Biochemist: The site on this ribosomal-protein-alanine N-acetyltransferase from Actinomycetes mixes greasy side chains with acidic ones and exposed backbone. How does a minibinder cover the former without leaving buried polar groups unpaired?

The target is: MRIRPYAPGDLDALYDICLRTGDNGRDASNRFADPRLLGEVYAAPYAAHDPGLVSVLVTDDERVVGYVIGCRDTLAFEDWCEREWWPELRARHLLPDPADESPDAGLVRQIHDRSVEVRPWLVDPASHPAHLHIDLLPEAQGGGWGRRLVERLVDQLVALDVPGLHLGVGSENTGAIAFYERLGLAPLDGPDDALILGRYLPVRDGVGSTEGRAG

The starting binder is: MRLKDADLDDEEELEEVRRRVLRFLRRKAERTGDERYAAFLRRQEGELAEMSPQQFRHFVKDNKALLAKMLD

Structure prediction before any mutation:
Amino acid sequence: MRIRPYAPGDLDALYDICLRTGDNGRDASNRFADPRLLGEVYAAPYAAHDPGLVSVLVTDDERVVGYVIGCRDTLAFEDWCEREWWPELRARHLLPDPADESPDAGLVRQIHDRSVEVRPWLVDPASHPAHLHIDLLPEAQGGGWGRRLVERLVDQLVALDVPGLHLGVGSENTGAIAFYERLGLAPLDGPDDALILGRYLPVRDGVGSTEGRAG
Amino acid sequence: MRLKDADLDDEEELEEVRRRVLRFLRRKAERTGDERYAAFLRRQEGELAEMSPQQFRHFVKDNKALLAKMLD
């Protein structure tokens, strides 16, 4: 396996992997009637907004089996989505019957209410402006590839002088929480039952960065 | 009233939850020195204020864990 930059030909793989990992890391394909709906909310906007912050994990035969996606400025990303991403989706996906409790109906309601995004209420954009998502198919897990994907994105954000990043996790997803804590993320929303993890990033001031200095 | 204890099918309790969320956003927008963040929070407040009770109920159900953490 190897990590490489995202290319436009990888977009279908982003949709597929997002769906196949969309039930707290498990395959959500049997839960959704529309197989692209999860990806429209949680993956594709990032590739459209800043494809340079997308990296893919590929097998030796060039099959995409994982990705990391992110943005450098969450508030700017949300404003961009409101102008450039959500309007077309709202036109294609009418509000469902109020009694419809399907997972599809839930996502369609989120698309219509997406102008309201709760995570940024807990996260100071001055300290942790960036955020990320990472998804790996089961065959790609356990080999340290998730760490390498996140480290690649972190290096990119550091090079852009981004001061911090955050992400959301499910409180029941103890494996993901442990994984992120080993990467130096800590709870931003309190010491127990973390739902938001974040870390500060090293400041880069040209060639005098910490990589060129002792200690 | 704590959010975790609210009966979201009771319209009076749901509107009390709305008032608490709007107050949280207003106070946070007033306390931040970042004008871009304040403007974002004020937009969020306006969107939530305009939701129907049914839209707001779905919003709370979808975000209950985060909202409880902020408000409780």

Structural biologist: The structures and binding effects here are all predictions, not experimental findings. The binder ends at residue 72, and every target residue we discuss has a higher number.

Biochemist: What does N63L do? The binder's Asn63, in helix 3, rests against target Val118.

Structural biologist: It makes a far poorer predicted binder than the start. Leucine still meets Val118, but the binder shifts and Gln44 loses its hydrogen bonds to the target backbone. Extra grease here may favor a different seating.

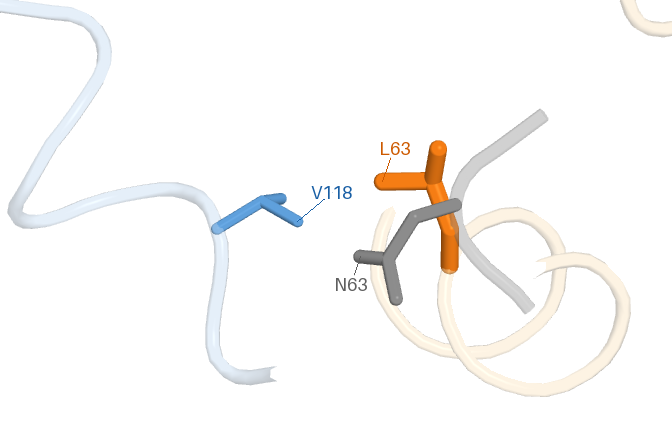
N63L beside Val118, with the old side chain gray, the new one orange and the target blue. Throughout, dashed lines are the polar contacts of just the one model drawn; the text follows the consensus of the predictions, so the two can differ.

Biochemist: And F40N? Phe40, in helix 2, lies against target Leu75 and Pro120.

Structural biologist: That comes out far behind in the prediction. Asparagine only grazes Leu75, and is probably too small and polar to cover this patch.

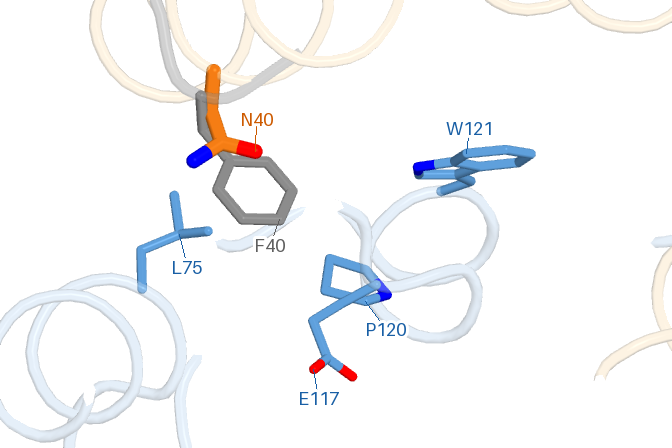
F40N near target Leu75, Pro120 and Trp121.

Biochemist: Tyr37 touches Leu75, Pro120 and Pro125, and hydrogen-bonds to Pro120's backbone. What about Y37L?

Structural biologist: Predicted binding is about unchanged, so tyrosine stays. Leucine keeps Leu75 and Pro125, suggesting that nonpolar contact can suffice without the hydrogen bond.

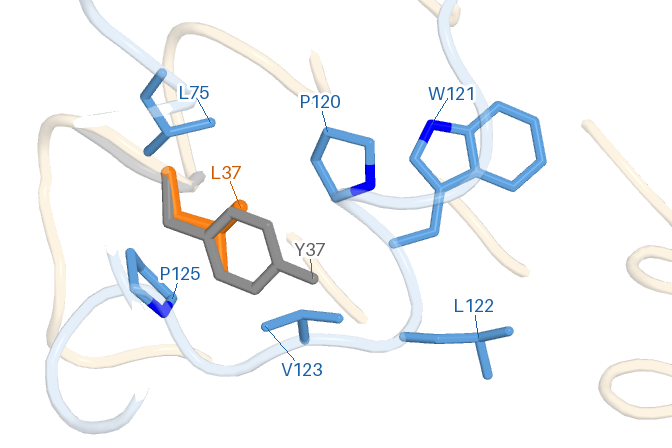
Y37L among target Leu75, Pro120 and Pro125.

Biochemist: And Y37K, replacing that same ring?

Structural biologist: This variant falls far behind in the prediction. The binder moves, and lysine merely brushes Leu122. A charged tip likely suits the nonpolar patch poorly.

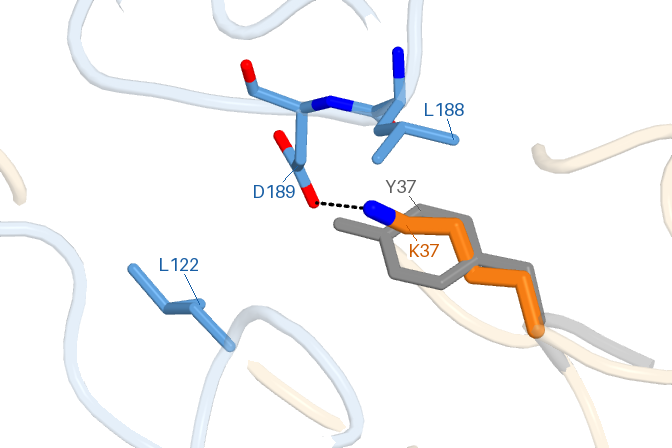
Y37K near target Leu122, Leu188 and Asp189, with the earlier binder superimposed.

Biochemist: Leu67 contacts target Val118 and Trp121. How does L67M fare?

Structural biologist: It is a poorer predicted binder. Methionine only skims both, and Phe24 loses Trp121. Branched leucine may fill this space more snugly.

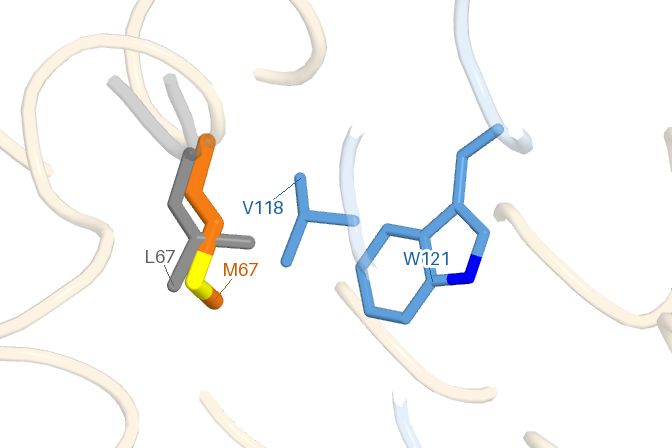
L67M beside target Val118 and Trp121.

Biochemist: What about F40Y, at the ring over Leu75 and Pro120?

Structural biologist: It comes out ahead in the prediction and becomes the best design so far. Tyrosine keeps both contacts and adds Glu78. Its ring plausibly preserves the packing while its hydroxyl suits the acidic rim.

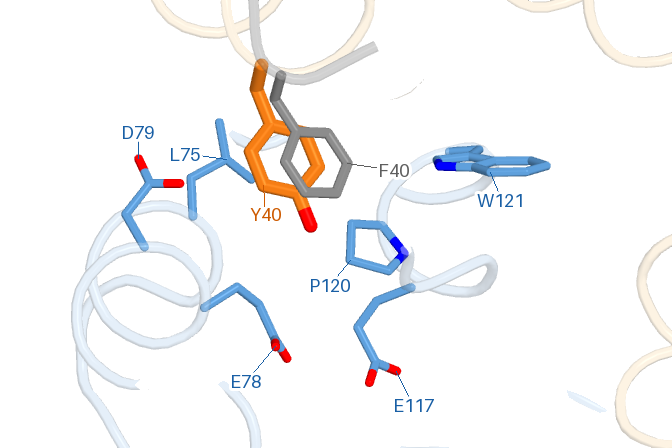
F40Y among target Leu75, Glu78 and Pro120.

Biochemist: Building on Tyr40, what of Y37K/M51Y? Tyr37 now bonds to the backbone of Pro120 and Trp121, and loop residue Met51 touches Asp113.

Structural biologist: The pair is a much poorer predicted binder. Tyr51 hydrogen-bonds to Asp113 and Lys37 to Val123's backbone, but position 37 loses Leu75 and its former bonds. Lysine is the likelier cause, given its earlier result alone.

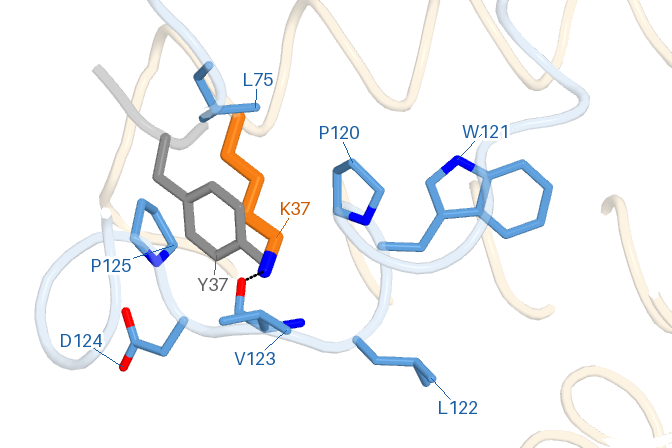
Y37K near target Leu75, Val123 and Pro125.

Biochemist: And Y37I, where tyrosine covers Leu75 and Pro125?

Structural biologist: The prediction puts it far behind. Isoleucine touches both but lacks the backbone bonds, and Gln44 stops packing against Trp121. Since leucine is tolerated alongside Phe40, branching near the backbone or the changed neighbor may matter.

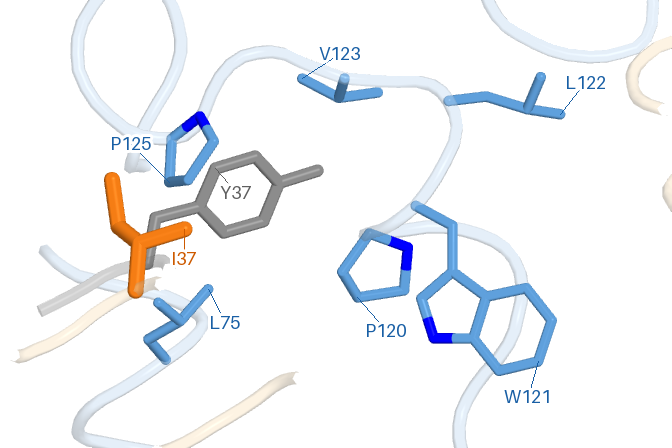
Y37I among target Leu75, Pro120 and Pro125.

Biochemist: Asp9 sits in a binder loop without lasting target contact. What does D9N do?

Structural biologist: The prediction hardly moves, and Asp9 stays. Asparagine is also away from the target, presumably making the charge unimportant.

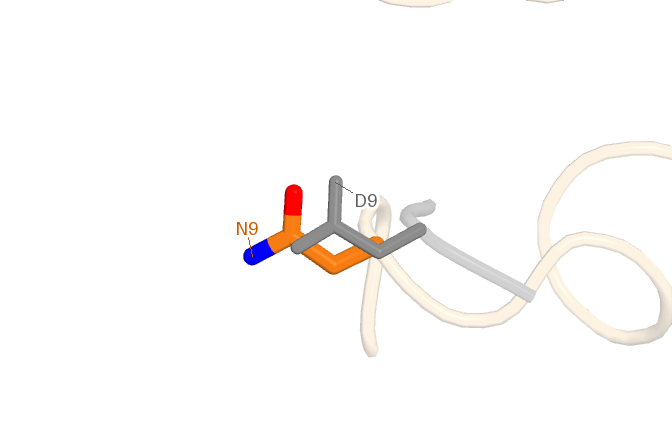
D9N, with no target residue close enough to draw.

Biochemist: How about Q44H/Q55Y? Gln44 contacts Val116 and hydrogen-bonds to Trp121 and the backbone of Ser115 and Glu117. Gln55 just grazes Asp113.

Structural biologist: It comes out about level in the prediction and is not kept. His44 bonds to Ser115 and Trp121, while Tyr55 meets Leu95, Pro98 and Arg109 and bonds to Pro96's backbone. Lost packing around Val116 may offset those gains.

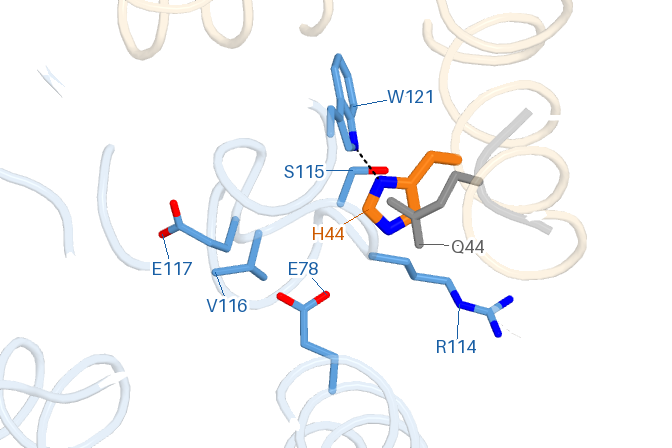
Q44H near target Ser115, Val116 and Trp121.

Biochemist: And H58Q/K69M, in helix 3? His58 leans on Arg109, while Lys69 forms a salt bridge with Asp189 and bonds to the backbone of that acidic loop.

Structural biologist: That gives a far poorer predicted binder. Gln58 finds no steady partner, and Met69 rests on Leu122. Losing the charged anchor is a plausible cause, though neither mutation is isolated.

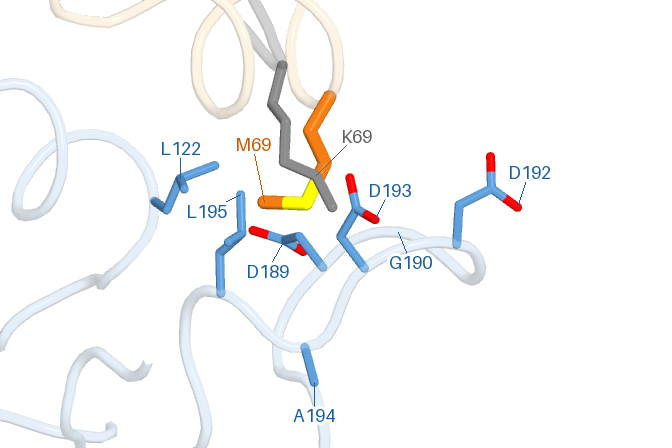
K69M near target Leu122, Asp189, Asp192 and Asp193.

Biochemist: Glu47 touches Ser115 and Val116, and Asn63 touches Val118. What happens with E47R/N63Y?

Structural biologist: It comes out behind in the prediction, although Arg47 bonds to Ser115's backbone and Tyr63 to Glu117. Arg43 loses its own bond to Ser115 and Leu66 leaves Leu122, so the new contacts may simply displace useful ones.

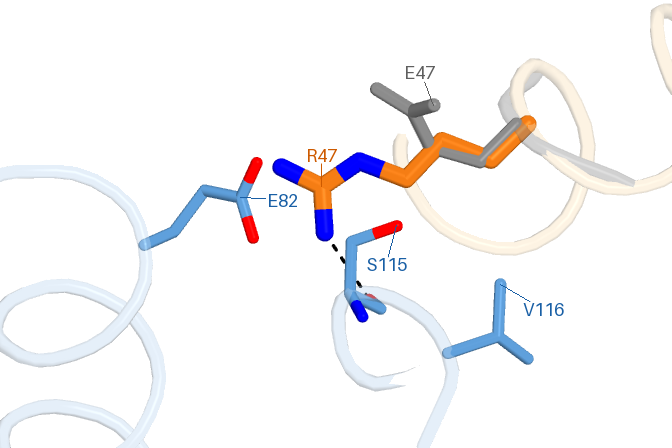
E47R near target Glu82, Ser115 and Val116.

Biochemist: What about Q54A, where glutamine lies against target Pro98?

Structural biologist: Predicted binding is much the same, and Gln54 stays. Alanine makes no lasting contact, suggesting that this touch contributes little.

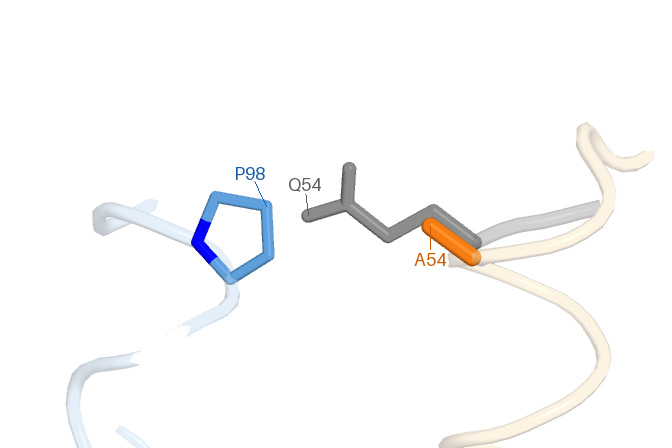
Q54A beside target Pro98.

Biochemist: Val21, in helix 1, sits against target Trp121. And V21R?

Structural biologist: The variant is a far poorer predicted binder. Arginine pairs with Asp193, the binder shifts, and Lys28 loses its hold on Trp121. A long, charged side chain probably cannot fit the cluster around that ring.

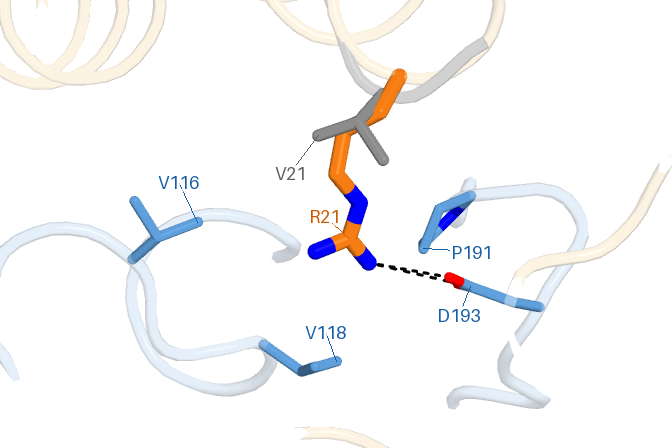
V21R near target Val118, Pro191 and Asp193, with the earlier binder superimposed.

Biochemist: How does A6V/M70L fare? Ala6 has no steady target partner, and Met70 contacts Trp121 and Leu122.

Structural biologist: It roughly ties in the prediction and is not adopted. Val6 remains free of the target, while Leu70 keeps both contacts, apparently an adequate nonpolar substitute.

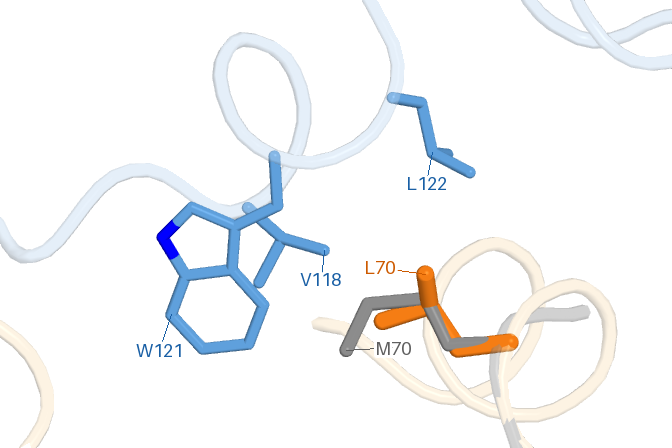
M70L beside target Val118, Trp121 and Leu122.

Biochemist: And Q44H/M70A, where both old side chains touch Trp121?

Structural biologist: This pair lands far behind in the prediction. His44 meets Trp121, but Ala70 only brushes Leu122 and the binder shifts. Histidine is tolerated with Q55Y, so lost bulk at 70 is the likelier explanation.

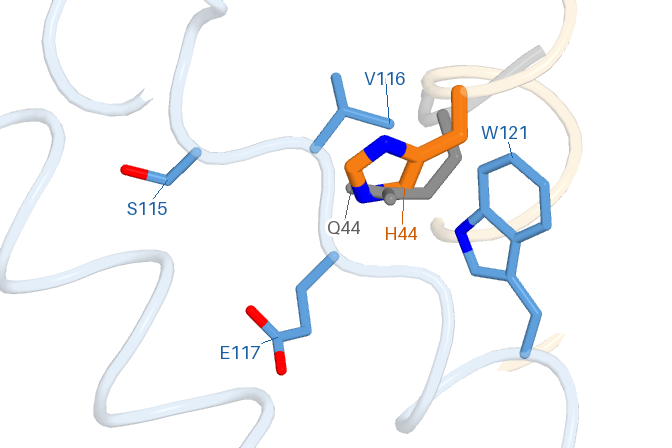
Q44H near target Ser115, Glu117 and Trp121.

Biochemist: What about Q44H/L71I? Gln44 bonds to Trp121 and nearby backbone, while Leu71 has no lasting target contact.

Structural biologist: It is a better predicted binder and becomes the best design so far. His44 lies against Trp121 without those bonds, and Phe24 and Tyr40 join it as Val21 withdraws. Ile71 still has no steady partner. Repacking around the tryptophan may explain the gain, but neither mutation can take sole credit.

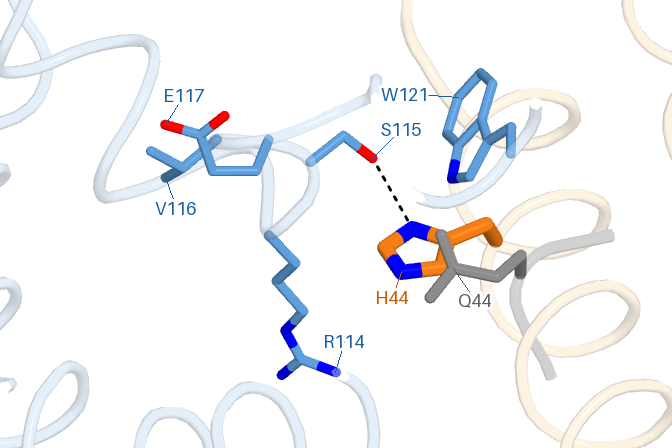
Q44H near target Arg114, Ser115 and Trp121.

Biochemist: On that design, what does Q54A/Q55Y do? Gln54 touches Pro98, and Gln55 scarcely reaches Asp113.

Structural biologist: The prediction is about even, so neither is kept. Ala54 touches Pro98, and Tyr55 again meets Leu95, Pro98 and Arg109 and bonds to Pro96's backbone. The contacts do not explain the lack of gain.

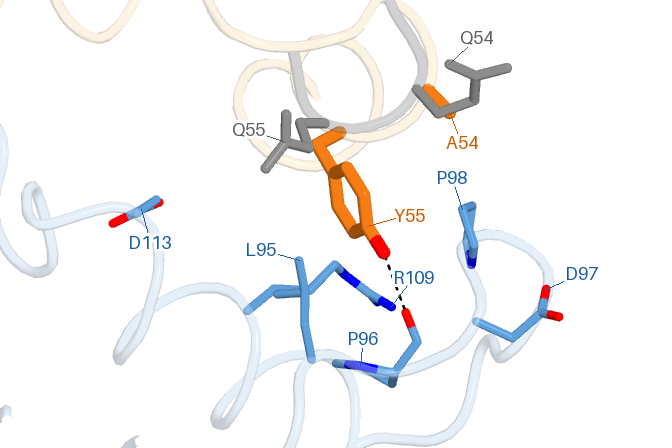
Q54A/Q55Y near target Leu95, Pro96, Pro98 and Arg109.

Biochemist: Which design is best overall?

Structural biologist: F40Y/Q44H/L71I, a far better predicted binder than the start, with a confidently modelled interface: MRLKDADLDDEEELEEVRRRVLRFLRRKAERTGDERYAAYLRRHEGELAEMSPQQFRHFVKDNKALLAKMID

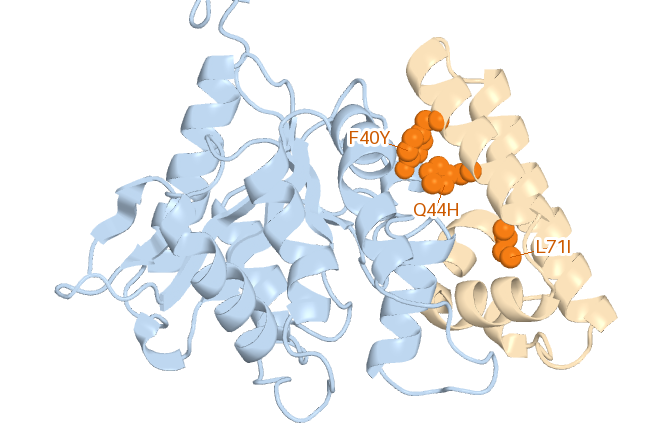
The whole complex, with the target pale blue, the binder pale orange and the F40Y/Q44H/L71I side chains as orange spheres.

Biochemist: So what does this target want from a binder?

Structural biologist: The predictions favor enclosing target Trp121 and Val118 with mostly nonpolar and aromatic side chains, including the binder's Phe24, Leu25, His44, Leu48, Phe59, Leu66 and Met70. The support for His44 comes in combination with Ile71. They favor tyrosine at 40 over Leu75 and Pro120, tyrosine at 37 (or leucine, at least alongside Phe40), leucine at 67, and methionine or leucine at 70. Around the edge, Arg36, Arg43 and Lys69 pair with target aspartates.

They argue against positive charge at 21 or 37, isoleucine at 37, a small polar residue at 40, leucine in place of Asn63, and giving up His58 and Lys69 together. Extra contacts from position 55 bring no clear predicted gain in the pairs tried.